Substitutions in a minibinder against a Georgenia STAS domain-containing protein

The target was a STAS domain-containing protein from Georgenia.

Target sequence: MARAQEAGWVSVLASETATRLVLTGELDEAVIHDLRAAVDAAARRALPTEIDARNVTFMDSSSVAALTRLAARLSTRPRLIEPPELLRFLLDVTKLDEAMDVVEQDPGFVGEPLHRKPDVTPA

Starting binder sequence: MSYAELRRRVLERLAEYVPRLAREYPVERLARVALELIEIVAEEYGLPGEIEREIKERAVAILEALAEDPEARRRVREALEEVRRR

Structure prediction before any mutation:
Amino acid sequence: MARAQEAGWVSVLASETATRLVLTGELDEAVIHDLRAAVDAAARRALPTEIDARNVTFMDSSSVAALTRLAARLSTRPRLIEPPELLRFLLDVTKLDEAMDVVEQDPGFVGEPLHRKPDVTPA
Amino acid sequence: MSYAELRRRVLERLAEYVPRLAREYPVERLARVALELIEIVAEEYGLPGEIEREIKERAVAILEALAEDPEARRRVREALEEVRRR
Repeated sequence: MARAQEAGWVSVLASETATRLVLTGELDEAVIHDLRAAVDAAARRALPTEIDARNVTFMDSSSVAALTRLAARLSTRPRLIEPPELLRFLLDVTKLDEAMDVVEQDPGFVGEPLHRKPDVTPA
Repeated sequence: MSYAELRRRVLERLAEYVPRLAREYPVERLARVALELIEIVAEEYGLPGEIEREIKERAVAILEALAEDPEARRRVREALEEVRRR
């Protein structure tokens, strides 16, 4: 259905040396639990972290706050991969750009899914 | 960073980005995004509620100035009223 095509999605990919969050679609209240879990997982791994934002179509304030908290918990600046202009605007307004490095072209990532969304997870 | 400096940065960035984003998004949706961003900034920097309200009002004024017609301006103002009720 069209609703599913616009729904947000969050995945976590892991390698021995890095973590990548892959964000897709509209990030809002429907996926905030998945986003917070992904942020928490990335922070616990304590490795260089990348955020692939190329397919984000919208992001609400709670999602921005989750990324802000991730940046504050990591020891190195997360790398934000190919952010659309809306996300660049959010970074500039919030000064989150001082806590992240924007990467205009994806260098690639080789790793495995760390967490899959369970088919039964209470809200 | 002073509250005045933070206010200036927020409003300057809105003025820079919003005209380009308005080509892809309705200005009333951008108003809601901007108002929510201001809430994030206020929480992160501990802004007094009076300062937060001032920044929101000025941001809405910028968006109203960019709106192309009275209906769009009304929807931008309505977004501010909705956020205030929350």

All structures and binding outcomes described here were predicted computationally, and none was measured.

Trial 1. Predicted affinity following L14E/V33D/E36Q turned out far lower than for the starting design. The binder's Leu14 (helix 1) and Val33 (helix 2) had both rested against target Phe89, with Val33 also meeting Phe58, while binder Glu36 had hydrogen-bonded to the target's Ser61 backbone. The variant could not be placed reliably, perhaps because burying acids against aromatic rings costs them their water without supplying a partner.

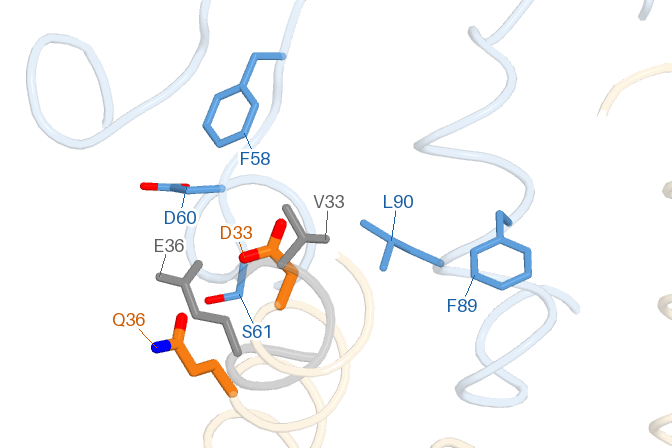
V33D/E36Q near target Phe58, Ser61 and Phe89, with old side chains in gray, new ones in orange and target residues in blue. Here and below, any dashes link polar atoms that lie close in one sampled model; the text counts only contacts that most of the models share.

Trial 2. With L21Y/E36L/I40W in place, the binder was predicted to fall far short of the current lead, still the starting design. Binder Leu21 in helix 1 had touched target Glu85, Leu86 and Phe89, and binder Ile40 in helix 2 had sat among target Ser61, Val64 and Thr94. No trustworthy complex emerged. The rings may have crowded these sites, and leucine lacked Glu36's hydrogen-bonding group.

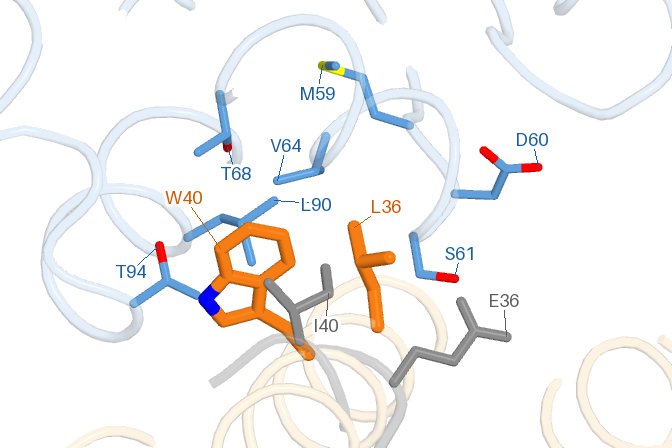
I40W/E36L beside target Ser61, Val64 and Thr94.

Trial 3. For L14K/I40P/E44N, the prediction was reduced binding. Binder Lys14 traded contact with target Phe89 for a salt bridge to Asp92. In helix 2, Pro40 held no stable contact and Asn44 only grazed the target. The binder shifted, and its Arg13 and Tyr17 stopped resting on target Asp92. Proline, which lacks a backbone amide hydrogen, may have distorted the helix.

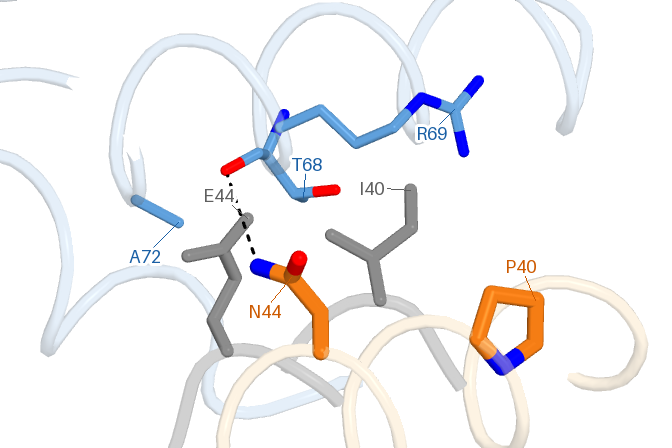
I40P/E44N near target Thr68, Arg69 and Ala72, with the old binder overlaid on the new pose.

Trial 4. Computed affinity after R9K/L14A/E36Q came out far lower. In helix 1, Arg9 had lain against target Lys95 and Leu14 against target Phe89. With no dependable placement, new contacts could not be read, but alanine would cover less of that ring, and glutamine might be a weaker partner for the target's Ser61 backbone.

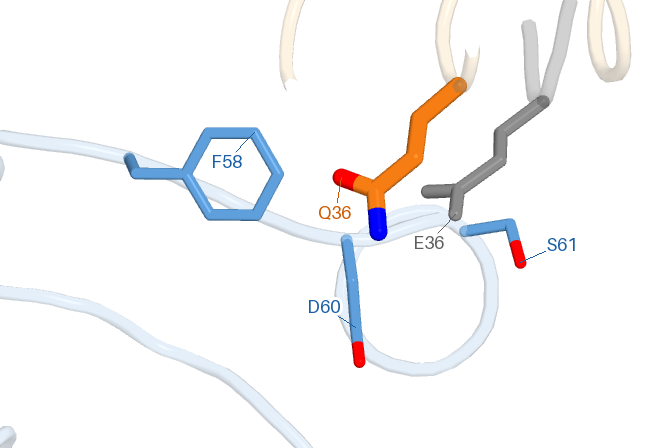
E36Q with target Phe58, Asp60 and Ser61.

Trial 5. Carrying Y17D/Y45F/I62K, the binder was expected to underperform the current lead by a wide margin. Tyr17 in helix 1 had covered target Phe89 and hydrogen-bonded to Asp92, whereas binder Tyr45 had only brushed the target and Ile62 in helix 3 had no lasting contact. The variant's position was uncertain. An aspartate at 17 could both uncover target Phe89 and repel Asp92.

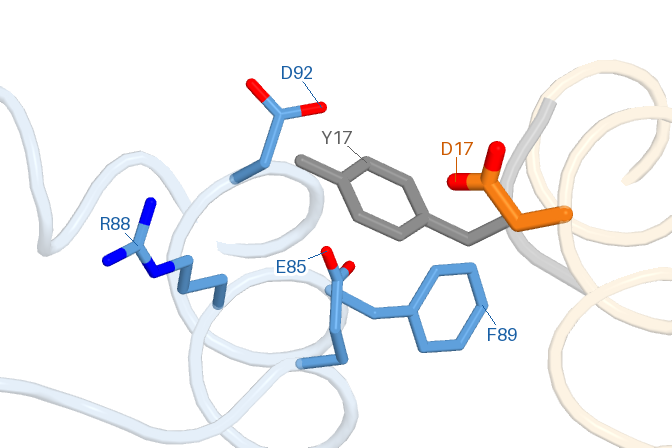
Y17D with target Glu85, Arg88, Phe89 and Asp92.

Trial 6. This trial examined R9S/R13W/Y25L, and the prediction was sharply reduced binding. The binder's Arg9 had met target Lys95, its Arg13 target Asp92 and Val93, and its loop residue Tyr25 target Leu86. No convincing arrangement was found, so the contacts could not single out a cause.

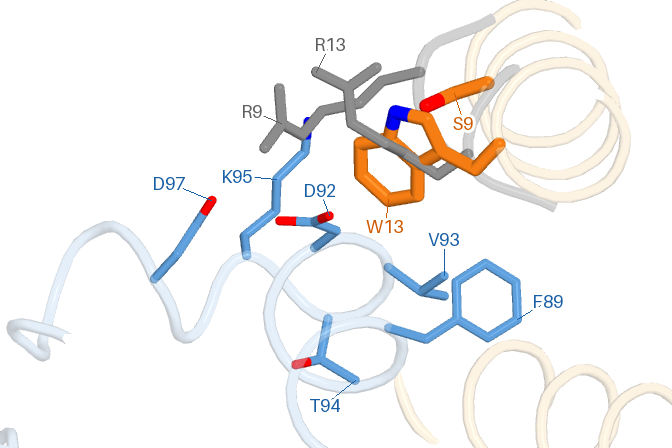
R13W/R9S near target Asp92, Val93 and Lys95.

Trial 7. Modelled affinity following L6V/V18L/V33Y turned out far higher. Binder Tyr33 kept valine's contacts with target Phe58 and Phe89, reached Leu86 and hydrogen-bonded to its backbone. In helix 1, Leu18 settled against target Phe89, which valine had only skimmed, while Val6 stayed outside the interface. Tyrosine plausibly suited a greasy patch with an accessible backbone, though its share was not isolated. This variant became the current lead.

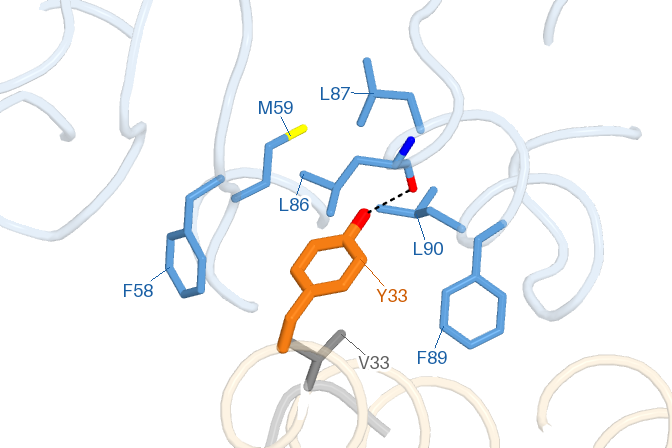
V33Y among target Phe58, Leu86 and Phe89.

Trial 8. With L18W/E36S/E44Q in place, predicted binding fell far below the current lead's. Binder Trp18 still touched target Phe89, but the binder's Leu21 and Tyr33 lost that ring, suggesting crowding. Binder Ser36 met target Phe58 without glutamate's bond to Ser61, and binder Gln44 kept only part of glutamate's hold on target Lys95.

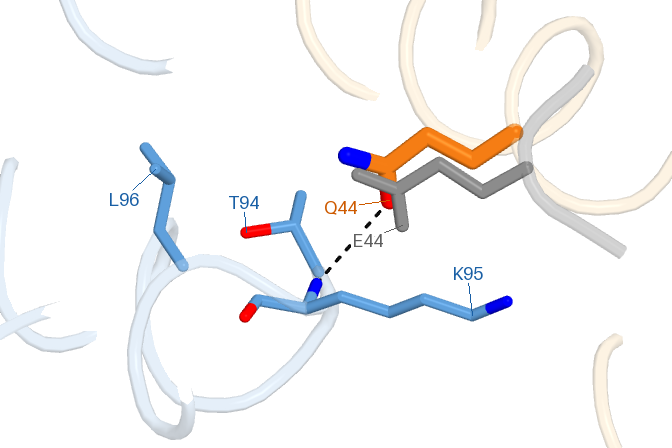
E44Q beside target Thr94, Lys95 and Leu96.

Trial 9. For Y25F/V41S, the prediction was enhanced binding. In the binder's loop, Phe25 kept tyrosine's contacts with target Thr57 and Leu86, so the hydroxyl seemed dispensable. In helix 2, Ser41 exchanged valine's packing against target Val93 and Thr94 for a hydrogen bond to the Val93 backbone, which a small polar group may suit. Both substitutions were carried forward.

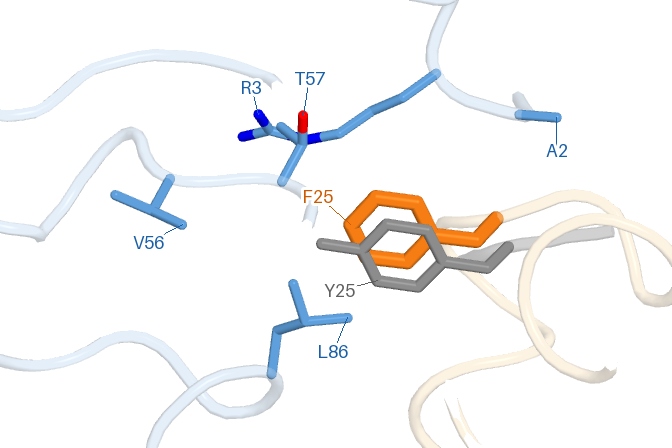
Y25F near target Thr57 and Leu86.

Trial 10. Predicted affinity after R23D/E24Q/Y33H proved lower. Binder His33 still touched target Phe58 and Leu86 but lost Phe89 and the bond to the Leu86 backbone, probably for lack of reach. At the end of helix 1, Gln24 gained a hydrogen bond to target Glu85, apparently without making up the deficit, and position 23 remained unengaged.

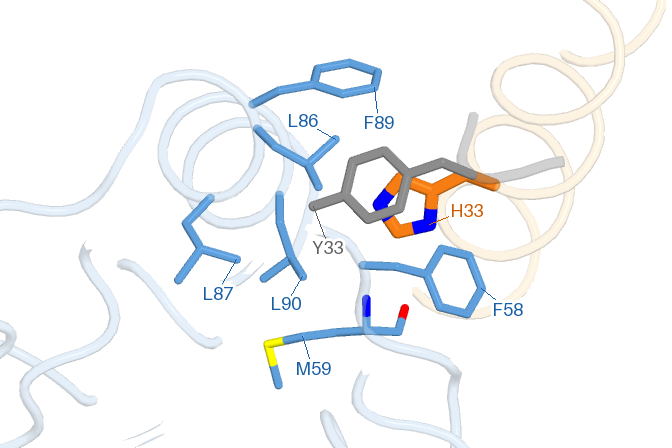
Y33H with target Phe58, Leu86 and Phe89.

Trial 11. Bearing P26K/Y33N/Y45D, the binder was predicted to trail the current lead badly. Its Pro26 had skimmed target Arg3, and its Tyr45 had leaned on target Lys95. No reliable complex was obtained. Asparagine was probably too short and polar to replace binder Tyr33 over target Phe58, Leu86 and Phe89, although the other substitutions may have contributed.

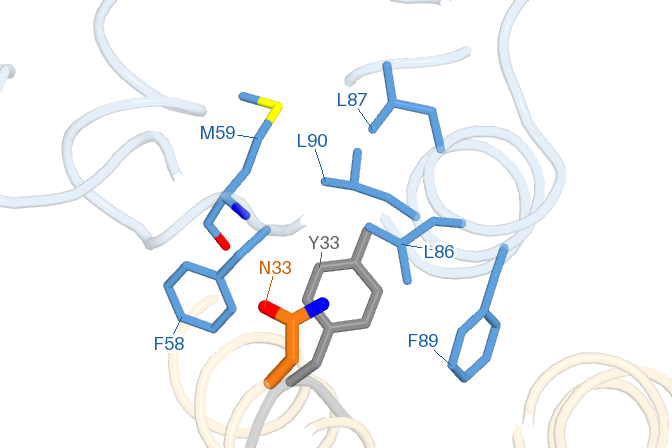
Y33N near target Phe58, Leu86 and Phe89, with the variant overlaid on the earlier design's pose.

Trial 12. Next came L37Y/E44D/V83Y, which was predicted to strengthen binding. In helix 2, Leu37 had touched target Phe89, Leu90 and Val93. Tyrosine gave up Val93, added Phe58 and Leu86, and hydrogen-bonded to the target's Met59 backbone, a pairing of ring and hydroxyl that may explain the gain. Binder Tyr33 switched its hydrogen bond to target Glu26. The binder's Asp44 still bonded to the target's Lys95 backbone, and Tyr83 in helix 4 made no lasting contact. This became the current lead.

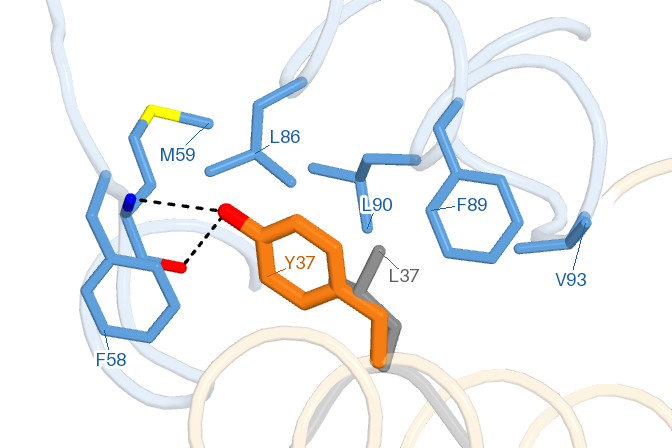
L37Y among target Phe58, Met59, Leu86, Phe89 and Leu90.

Trial 13. Computed affinity following E24W/P26Q/Y37L turned out lower. Restoring binder Leu37 recovered target Val93 but surrendered that position's contacts with Phe58, Leu86 and the Met59 backbone. Binder Trp24 and Gln26 only brushed target Arg3, where the replaced proline had rested on target Ala2. The reversal supported a role for binder Tyr37 without isolating it.

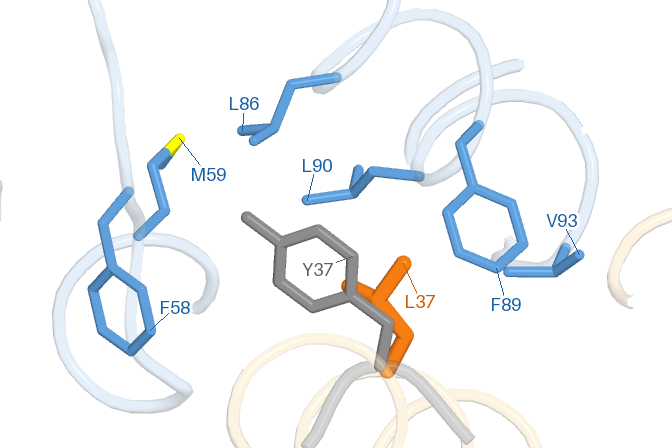
Y37L with target Phe58, Met59, Phe89 and Val93.

Trial 14. With L14W/F25H/Y45W in place, the binder was modelled as far weaker than the current lead. Its Trp14 stayed on target Phe89, but neighboring Tyr17 lost its packing against target Arg88 and Asp92, possibly displaced by the larger ring. Binder His25 lost phenylalanine's hydrophobic contact with target Leu86. Binder Trp45 kept target Lys95, left Thr94 and gained a bond to the Val93 backbone.

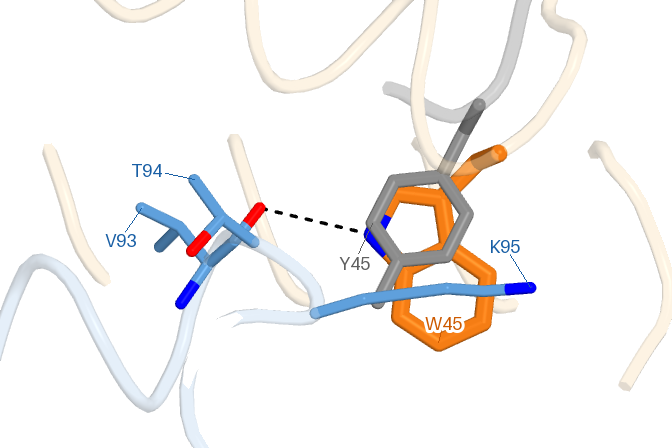
Y45W beside target Val93, Thr94 and Lys95.

Trial 15. For R9N/L21V/D44W, the prediction was greatly reduced binding. Binder Trp44 exchanged aspartate's bond to the target's Lys95 backbone for contacts with Thr68, Ala72, Leu96 and Ala99. Binder Asn9 lacked arginine's bond to the target's Asp92 backbone, and binder Val21 moved from target Glu85 and Leu86 to Phe89. The whole binder shifted, suggesting that the new packing came at the expense of the established fit.

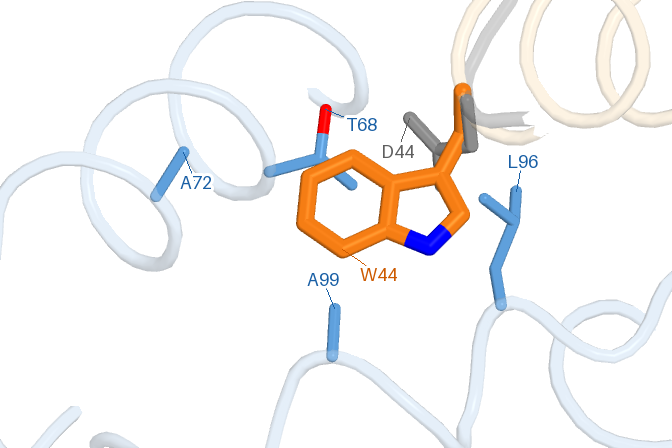
D44W near target Thr68, Ala72, Leu96 and Ala99, with the old binder overlaid on the new pose.

Trial 16. Expected affinity after Y17H/L21F/S41N came out far lower. Binder His17 retained only target Phe89, losing Glu85, Arg88 and the hydrogen bond to Asp92. Binder Phe21 added target Phe89, but binder Asn41 lost serine's backbone bond and scarcely reached target Val93. The binder also moved, bringing its Glu24 near target Glu85, so repulsion may have compounded the lost bonds.

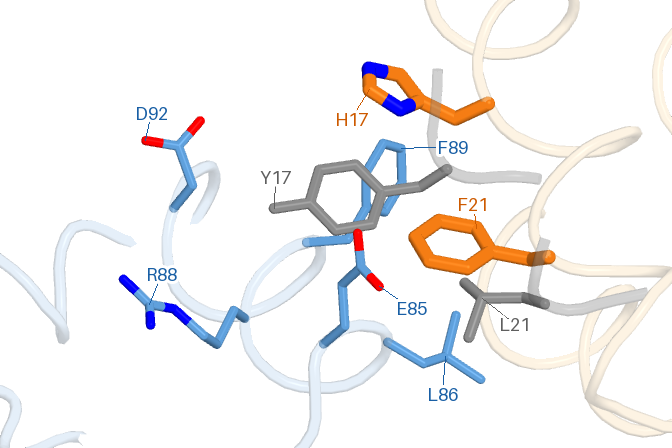
Y17H/L21F with target Glu85, Leu86, Phe89 and Asp92.

Trial 17. Given F25L/Y33W/E36R, the binder was predicted to lag far behind the current lead. In a shifted complex, binder Trp33 left target Glu26 and Leu86 and reached Asp60, Leu90 and Val93, while binder Leu25 added target Phe58. Binder Arg36 bonded to target Ser62 and removed an acid from beside Asp60. However, binder Arg13 lost its packing on target Phe89 and Asp92, so local gains may have disturbed the fit elsewhere.

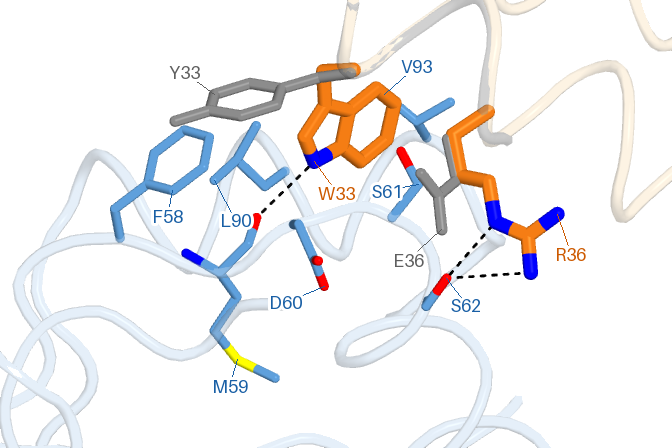
Y33W/E36R near target Phe58, Asp60, Ser61 and Ser62, with the old binder overlaid on the new pose.

Trial 18. This trial tested L14E/E28R/E36N, and the prediction was much weaker binding. Binder Glu14 lost leucine's contact with target Phe89, while binder position 28 stayed out of the interface. Binder Asn36 gave up glutamate's bonds to target Ser61 and engaged the Met59 backbone. It may have displaced binder Tyr37, which lost both its own bond there and its contact with target Phe58.

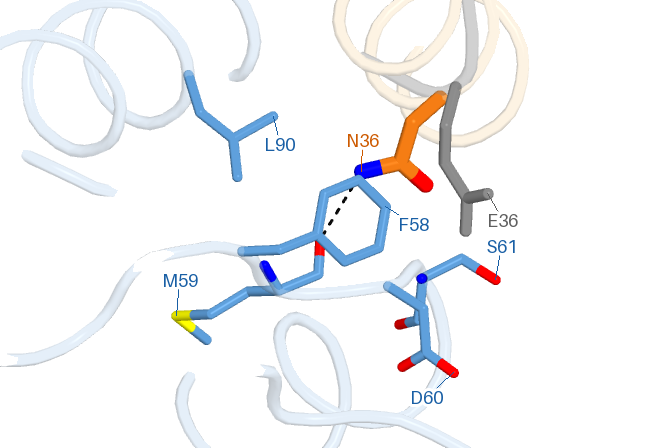
E36N with target Phe58, Met59, Asp60 and Ser61.

Trial 19. Predicted affinity following L21I/R29W/Y33I turned out far lower. In helix 2, Trp29 spread over target Ala4, Gln5, Thr57 and Leu86 but lost arginine's bond to the Arg3 backbone. Binder Ile33 added target Phe89 and Leu90 but could not bond to Glu26, and binder Ile21 also gained target Phe89. The binder shifted and its Val10 and Arg13 left target Val93, suggesting that the polar contacts had helped to position it.

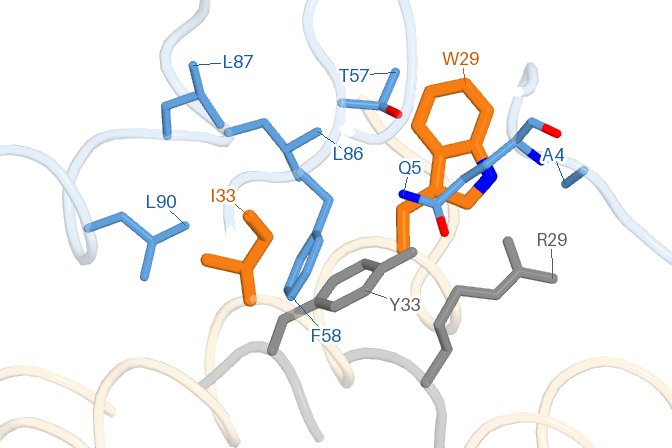
Y33I/R29W near target Gln5, Thr57, Phe58 and Leu86.

The best design overall came from trial 12. It carried L6V/V18L/Y25F/V33Y/L37Y/V41S/E44D/V83Y and was predicted to bind far better than the starting design, with a confidently modelled interface.

Final binder sequence: MSYAEVRRRVLERLAEYLPRLAREFPVERLARYALEYIEISAEDYGLPGEIEREIKERAVAILEALAEDPEARRRVREALEEYRRR

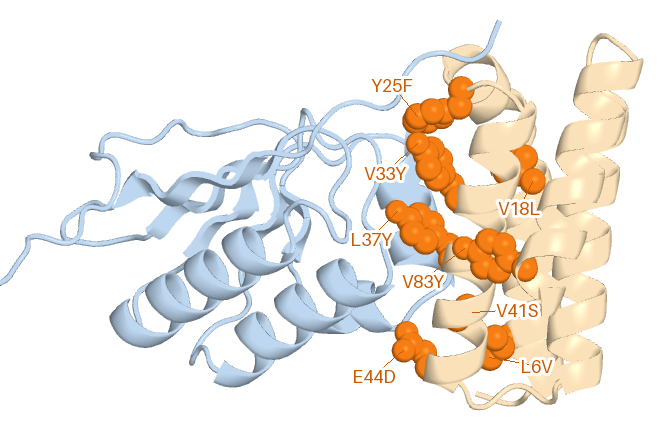
The whole final complex, with the target in pale blue, the binder in pale orange and side chains that differ from the start as orange spheres.

The predictions favor a binder that covers the target's hydrophobic patch of Phe58, Leu86, Phe89, Leu90 and Val93 while hydrogen-bonding around it. On binder helix 2, they favor tyrosines at 33 and 37, whose rings covered the patch while bonding to target Glu26 and the Met59 backbone. Along that helix, they favor acids at 36 and 44 and a small hydroxyl at 41, to engage the target backbone at Ser61, Lys95 and Val93 respectively, with an aliphatic Ile40 between them.

On helix 1 and the following loop, they favor leucines at 14 and 21, tyrosine at 17 and phenylalanine at 25, with binder Arg13 and Arg20 pairing with target Asp92 and Glu85. They disfavor designs with charge at binder position 14, short polar side chains at 17 or 33, proline at 40, or tryptophan in the interface, where added contacts often came with losses elsewhere. Because substitutions always came in groups, each single-position preference remains an inference.